User: What is the target, and where does the binder sit on it?

Advisor: It is a DUF2642 domain-containing protein from Bacillaceae, possibly just one domain of it. The binder, a nanobody, sits on a site made mostly of strands. Every structure and outcome here comes from computation, with no affinity measured.

User: Here is the target: MGRHVEKKHNISCKGDCLCRILKKYIQSVVTIRTKSGDILMGELQRVTKDCCVNIIEQEMVTPFVSDRLTVIRCEDIESFSVELSV

And the starting nanobody, numbered sequentially rather than by an antibody scheme: QVQLQESGGGLVQPGGSLRLSCAASGSVSRINFAGWYRQAPGKQREPVAISYSNGITQYAEPVKGRFTISRDNAQNKVYLQMNSLKPEDTAVYYCWLRQAGERDSSWGQGTQVTVSS

In silico complex, binder last:
């Protein structure tokens, strides 16, 4: 398997198992644990082709609820969870 | 397109309790965020509580331990149980929500809570 700057193949987020699975939960609230130990929680907006994950977090600010876009790299994710409504 | 209606406000004595309800109707889909704000006379609207669809909640410091937000996703309702009420809790309370994929929140018209002897 070639992962560095391969002359014959693209570098793709599709090979990342976490982000491939995470794509199934776009528009769901997800909790992400980063490899540094941070916990992020918000609505998954997208997983980009450049292997970035966009999460909308809520901020409790006056006078309106305010969004914060948090972007992390797929490679920095240790695990994620999503609540399944069954 | 989504309409929110609060209920359960009223006059209560200090130390008392009230339960606010917020019913969502219309074209309701998955509600990822829901919460309550309040606005006292002469003050800016301020956050009270927020509920995430995964069951996680957050509370403003003045209400921690006294207020509890909850949801009934099957009926598209959001609740705020307010215990140990103080005169400082007197305000109009507004329900809000945001559906999955939406950038803007929907707001109710508010319900008055008055805490006075």
């Amino acid at each position: 398997m070639g992962r560095h700057v391969e002359k014959k193949h693209n570098i793709s987020c599709k090979g990342d198992c976490l982000c491939r699975i995470l794509k199934k939960y776009i528009q769901s609230v997800v909790t992400i644990r980063t490899k540094s130990g941070d916990i992020l929680m918000g609505e998954l907006q997208r997983v980009t082709k450049d292997c970035c994950v966009n999460i909308i977090e809520q901020e409790m600010v006056t006078p309106f609820v305010s969004d914060r876009l948090t972007v992390i790299r797929c490679e920095d994710i240790e695990s994620f969870s999503v609540e399944l409504s069954v | 397109q989504v309409q929110l209606q609060e209920s359960g406000g009223g006059l209560v004595q200090p130390g008392g309790s009230l339960r606010l309800s917020c019913a969502a109707s219309g074209s309701v889909s998955r509600i990822n965020f829901a919460g309550w704000y309040r606005q006292a006379p002469g003050k800016q609207r301020e956050p009270v509580a927020i509920s995430y669809s995964n069951g996680i909640t957050q509370y403003a410091e003045p209400v921690k331990g006294r207020f509890t937000i909850s949801r009934d996703n099957a009926q598209n309702k959001v609740y705020l149980q307010m215990n140990s009420l103080k005169p400082e809790d007197t305000a109009v309370y507004y329900c809000w929500l945001r559906q999955a994929g939406e950038r803007d929140s929907s707001w109710g018209q508010g319900t008055q809570v008055t805490v006075s002897s």

In the opening round, what are binder edits N32T and N54G likely to do to binding?

Advisor: Likely diminish it greatly. Binder N32, in CDR1, hydrogen-bonds to target E43 and the backbone of Q27, and rests against V29. N54, in CDR2, only grazes the target. The variant has no reliable placement, perhaps because threonine cannot reproduce the amide's bonds, though neither edit is tested alone.

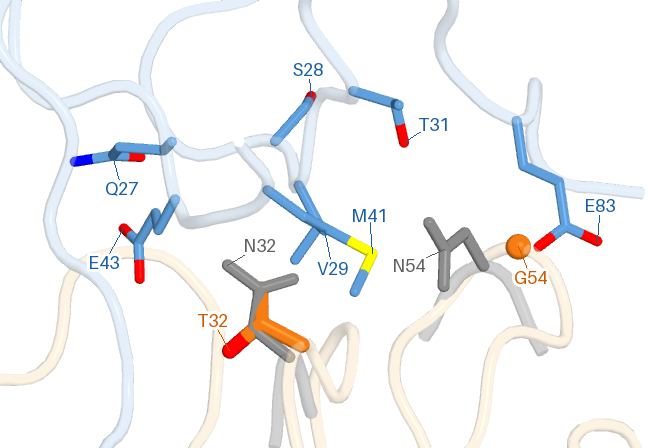
N32T and N54G near target Q27, V29, M41 and E43, with old side chains gray, new ones orange and target residues blue. The close-ups each come from a single predicted structure, whose polar contacts are dashed; the text counts only contacts that most of the models share.

User: How would you tag the variant with F33N, S53G and R103Y: better, worse or tie?

Advisor: Predicted much worse. Binder F33, in CDR1, lies against target E43 and Q58, while S53 and R103 make only glancing contacts. No dependable complex emerges, and losing the broad aromatic ring is a plausible cause.

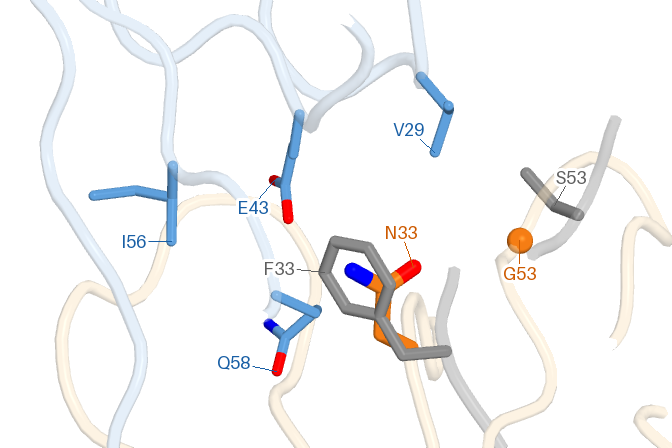
F33N and S53G near target V29, E43 and Q58.

User: True or false: S53V with I56V strengthens binding.

Advisor: True, predicted binding improves. In CDR2, binder S53 only brushes target V29, whereas valine nestles against both V29 and V86. Binder position 56 keeps its contact with target M41. The added nonpolar contact probably explains the gain, and both edits enter the running best.

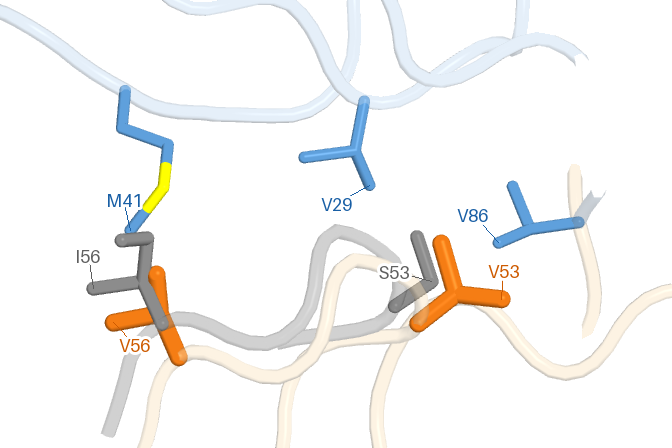
S53V and I56V beside target V29, M41 and V86.

User: Do N32S, V53L and A100H leave binding better or worse than the running best?

Advisor: Far worse, by prediction. The edits replace the binder's N32 amide, enlarge V53 beside target V29 and V86, and put a ring at CDR3's A100, near target Q27 and E43. Lost bonding or crowding could be responsible, but the placement is too uncertain to tell.

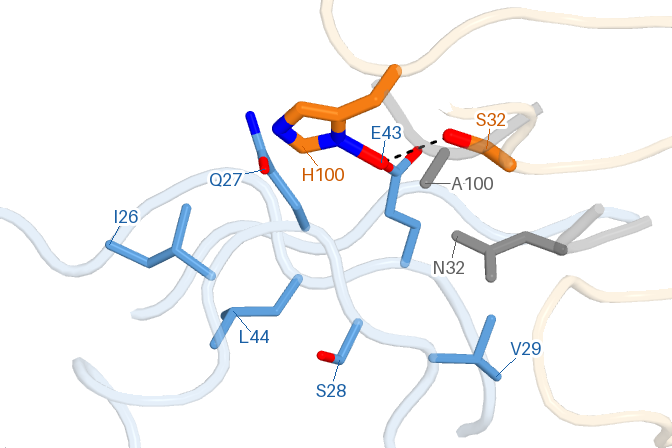
A100H and N32S near target Q27, V29 and E43.

User: Would N32H with G101S count as affinity maturation?

Advisor: No, predicted affinity erodes sharply. Binder N32 bonds to target Q27, and G101, in CDR3, bonds through its backbone to target E43. Histidine is bulkier than asparagine and serine restricts the backbone more than glycine, so either might explain why the variant finds no convincing fit.

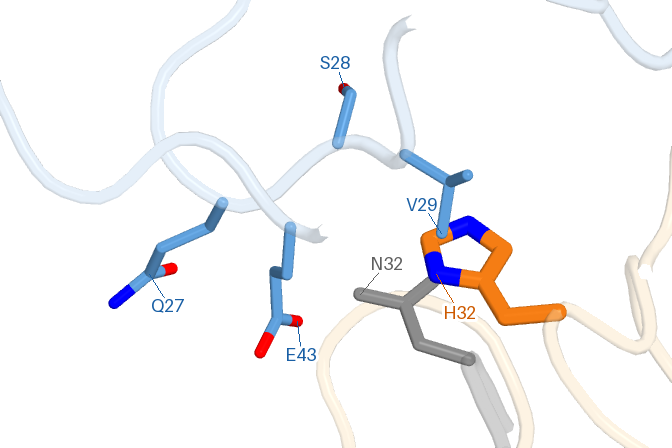
N32H near target Q27, V29 and E43.

User: Would you expect R30S and N54S to destabilise the complex?

Advisor: Yes, it is likely destabilised. Binder R30, in CDR1, hydrogen-bonds to the backbone of target Q27, while the short serine holds no lasting contact. Binder S54 skims less of the target than N54 does. Framework Y37 gains contact with target F64, apparently too little to compensate.

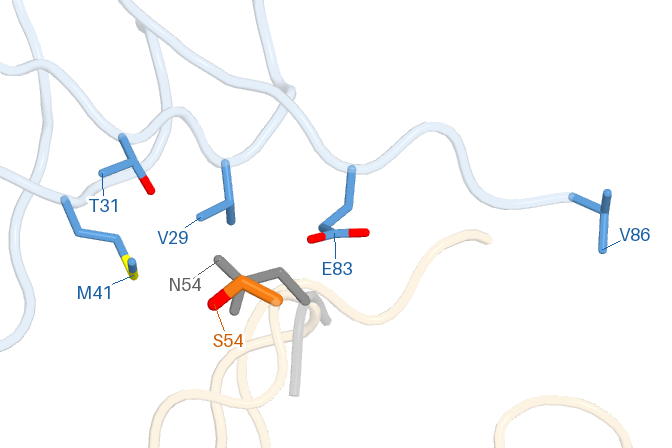
N54S near target V29, M41, E83 and V86.

User: What are N32E and G101L likely to do to binding?

Advisor: Likely weaken it severely, with no trustworthy pose left. Glutamate at binder 32 cannot donate a hydrogen bond to target Q27's backbone, and it brings negative charge near target E43. Leucine might also disturb binder G101's backbone bond to that same E43.

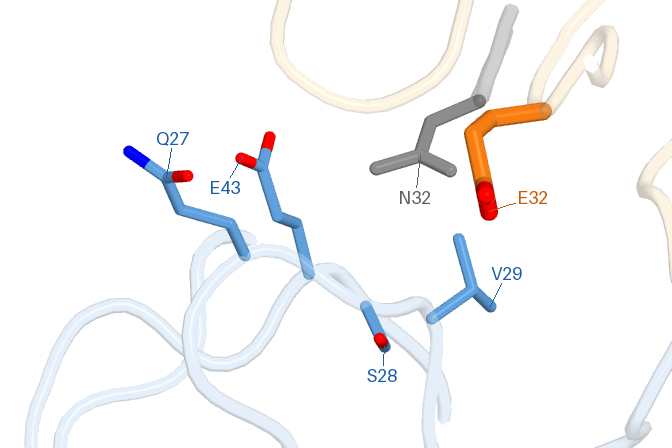
N32E near target Q27, V29 and E43.

User: Better, worse or tie for V53T with Y59F?

Advisor: Predicted worse. Threonine has valine's shape but swaps a methyl for a hydroxyl, and binder 53 goes from lying against target V29 and V86 to just brushing V29. CDR2 position 59 grazes target M60 either way. Despite small gains elsewhere, this suggests the valine patch prefers a nonpolar partner.

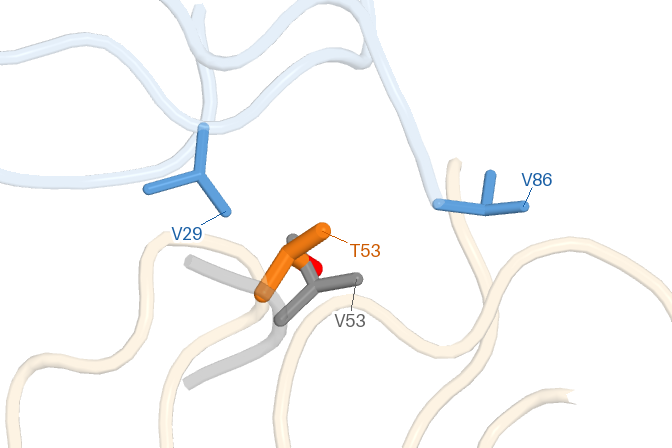
V53T beside target V29 and V86.

User: True or false: F33A with G101S strengthens binding.

Advisor: False; modelled binding gets much weaker. Binder F33 now covers target V29, E43 and Q58, a span alanine cannot fill. The complex cannot be placed reliably, though a disturbed bond from binder G101 to target E43 may share the blame.

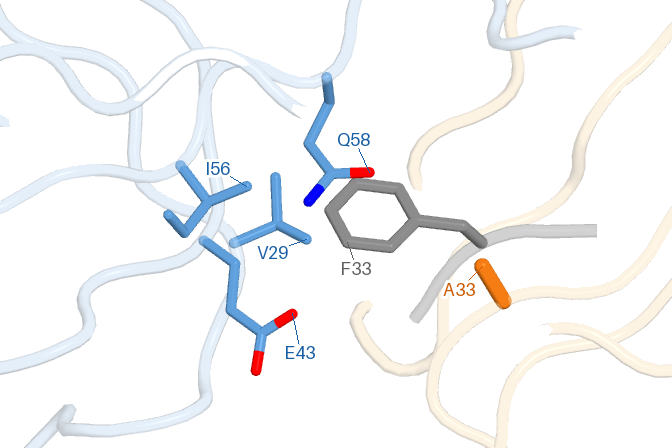
F33A near target V29, E43 and Q58.

User: How do Y52R, Q58E and A100P compare with the running best?

Advisor: They are predicted to bind worse. In CDR2, arginine keeps binder Y52's hydrogen bond to the backbone of target Q58 but loses the ring's contact with target M41. Binder E58 gives up its own bond to that backbone and leans on target M60, while P100 meets target Q27. The new contacts seem a poor trade.

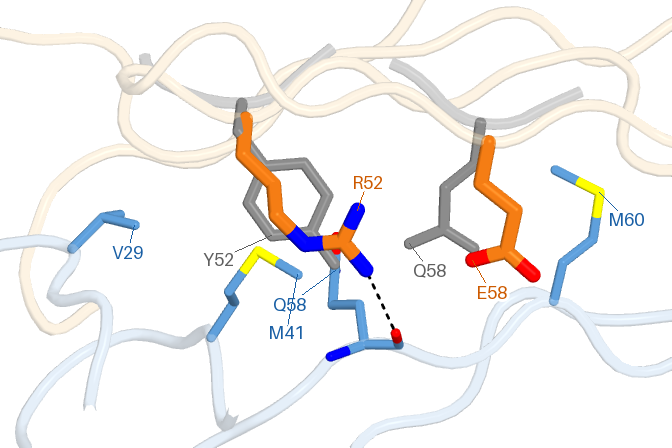
Y52R and Q58E near target M41, Q58 and M60.

User: Would Y59T, R98F and R103S mature affinity?

Advisor: No, computed affinity falls. In CDR3, binder 98 trades a salt bridge with target D67 for nonpolar contact with target I56, and binder 103 loses a hydrogen bond to target Q45. Binder 59 still only skims target M60. Removing both arginines near an acidic surface may be the cost, but their shares cannot be separated.

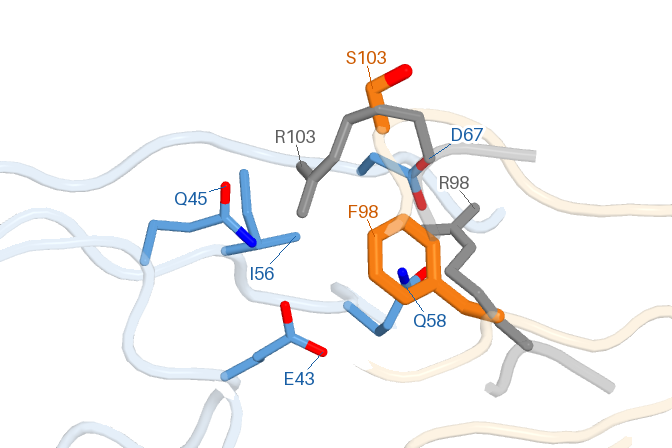
R98F and R103S near target Q45, I56 and D67.

User: Would you expect R103K, D104E and S105K to destabilise the complex?

Advisor: No, it is likely stabilised. Binder S105, in CDR3, has no persistent contact, but lysine there hydrogen-bonds to target Q58 and the backbone of V65, lies along V65, and forms a salt bridge with D67. Its long chain and charged tip suit that mixed surface, making it the probable contributor. Binder K103 gives up the bond to target Q45, and E104 holds no contact. All three edits join the running best.

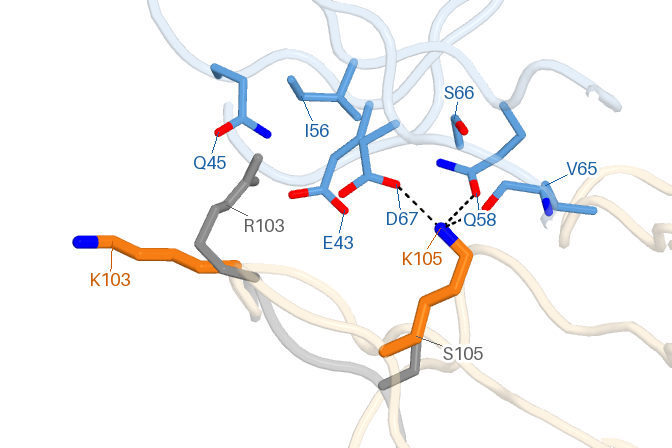
S105K and R103K near target Q45, Q58, V65 and D67.

User: What are V53S, K103L and K105S likely to do?

Advisor: Likely diminish binding. Binder S53 only brushes target V29 and V86, and S105 loses lysine's hold on target Q58, V65 and D67. Binder L103 makes only faint contacts. The two reversions to serine remove the contacts that probably drive the earlier gains.

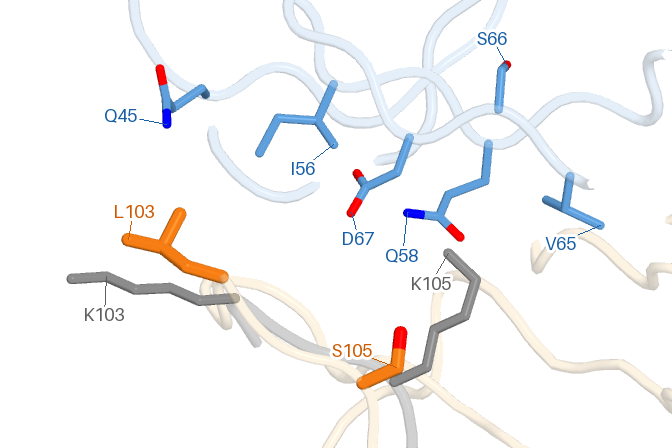
K105S and K103L near target Q45, Q58, V65 and D67.

User: Which tag fits F33L with G101L: better, worse or tie?

Advisor: Much worse in the prediction, with no credible pose. Leucine is nonpolar but lacks the flat face that binder F33 spreads over target V29, G42, E43 and Q58. Binder G101 and its backbone bond to target E43 are also in play, so the ring's role remains an inference.

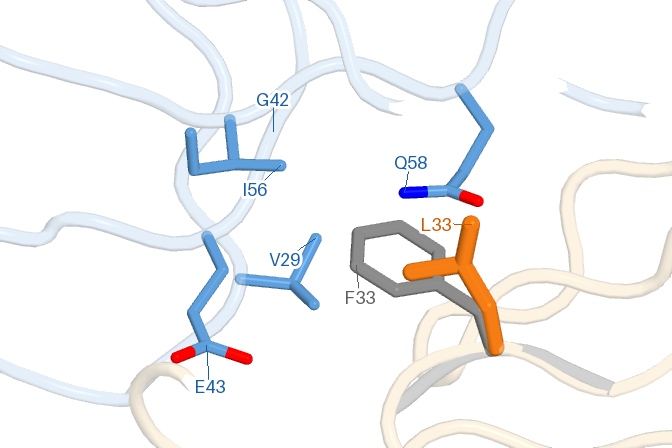
F33L, laid onto the earlier design's pose, near target V29, G42, E43 and Q58.

User: True or false: Q58N with K105N strengthens binding.

Advisor: False; predicted binding weakens. Binder N58 settles against target M60, but N105 merely grazes target Q58 and D67. Shorter and uncharged, asparagine keeps neither lysine's salt bridge nor its contact with target V65, which probably explains the loss.

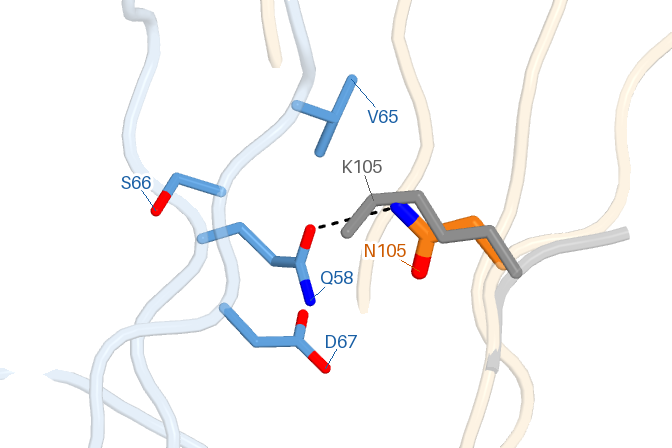
K105N near target Q58, V65 and D67.

User: Do Y59D, R98H and G101R leave binding better or worse?

Advisor: Worse, as modelled. Binder R98 now forms salt bridges with target E43 and D67, whereas histidine offers just a hydrogen bond to E43. Binder R101 touches target Q27 but loses glycine's backbone bond to E43, and D59 still grazes target M60. The complex keeps a pose, so replacing G101 need not abolish it, and no single edit can be blamed.

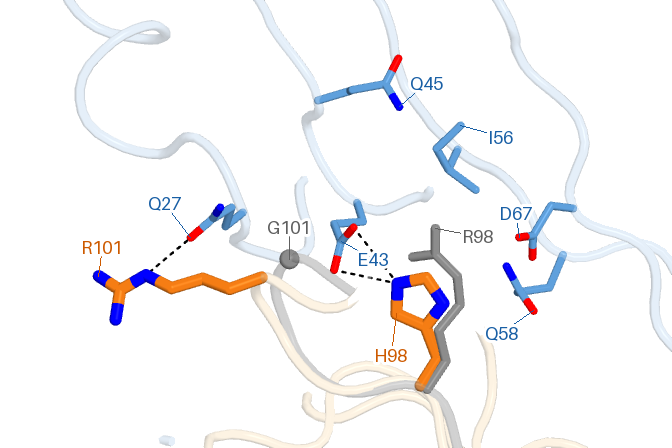
R98H and G101R near target Q27, E43 and D67.

User: Would N32Y with I50L be an affinity-maturing change?

Advisor: No, expected affinity drops steeply and the placement becomes unreliable. Tyrosine may be too large for the spot where binder N32 bonds to target Q27 and E43. Leucine also reshapes binder 50, a CDR2 residue resting on target M60 and V65.

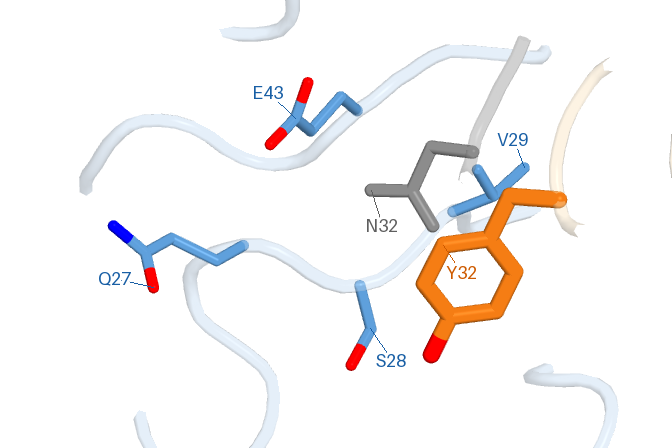
N32Y near target Q27, V29 and E43.

User: Would you expect Y59F and R98N to destabilise the complex?

Advisor: No, it is likely stabilised, and both edits enter the running best. Binder N98 loses the salt bridges to target E43 and D67 and only brushes target Q58, while F59 still skims target M60. Elsewhere, binder R30 gains contact with target V86, and binder Y52 and Q58 engage target Q58. The edited residues' own contacts do not explain the gain, but R98's salt bridges appear dispensable here, perhaps because binder K105 also pairs with D67.

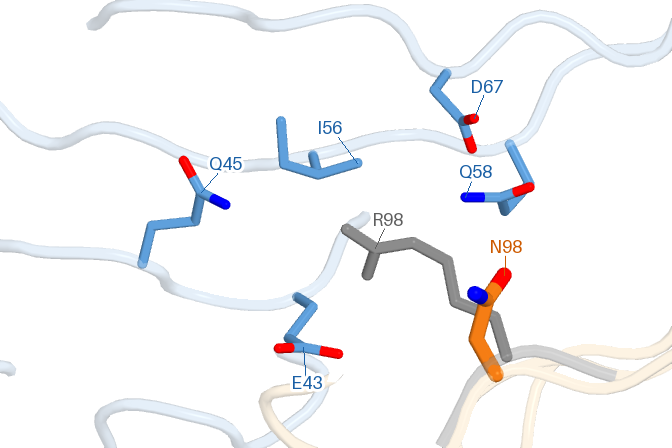
R98N near target E43, Q58 and D67.

User: Which design is best overall?

Advisor: The one carrying S53V, I56V, Y59F, R98N, R103K, D104E and S105K. It is predicted to bind far better than the start, with a confidently modelled interface.

Its sequence is: QVQLQESGGGLVQPGGSLRLSCAASGSVSRINFAGWYRQAPGKQREPVAISYVNGVTQFAEPVKGRFTISRDNAQNKVYLQMNSLKPEDTAVYYCWLNQAGEKEKSWGQGTQVTVSS

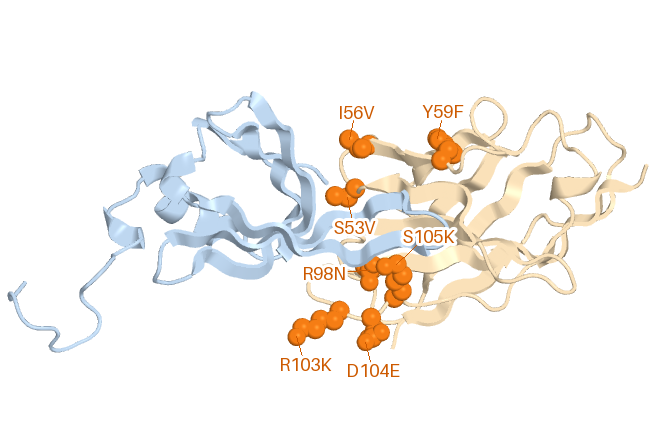
The whole final complex, with the target pale blue, the binder pale orange and side chains that differ from the start as orange spheres.

User: What does this target want from a binder?

Advisor: The predictions favor keeping the CDR1 core: an amide at binder 32 to bond with target Q27 and E43, and an aromatic ring at 33 over target V29, G42, E43 and Q58. Every variant replacing either loses its pose, though always alongside other edits. They also favor binder R30 reaching target Q27, and G101 bonding through its backbone to target E43.

Around that core, they favor a compact nonpolar residue at binder 53 for target V29 and V86, and a long, positive lysine at 105 for target Q58, V65 and D67. Binder Y52 and V56 cover target M41, while Y37, P47, I50 and W96 line the target stretch around M60 and V65.

They disfavor polar residues at binder 53, short ones at 105, and replacing N32, F33 or G101. At binder 98, the best design has a small neutral amide, while variants with rings there fare worse, so a salt bridge is not worth keeping for its own sake.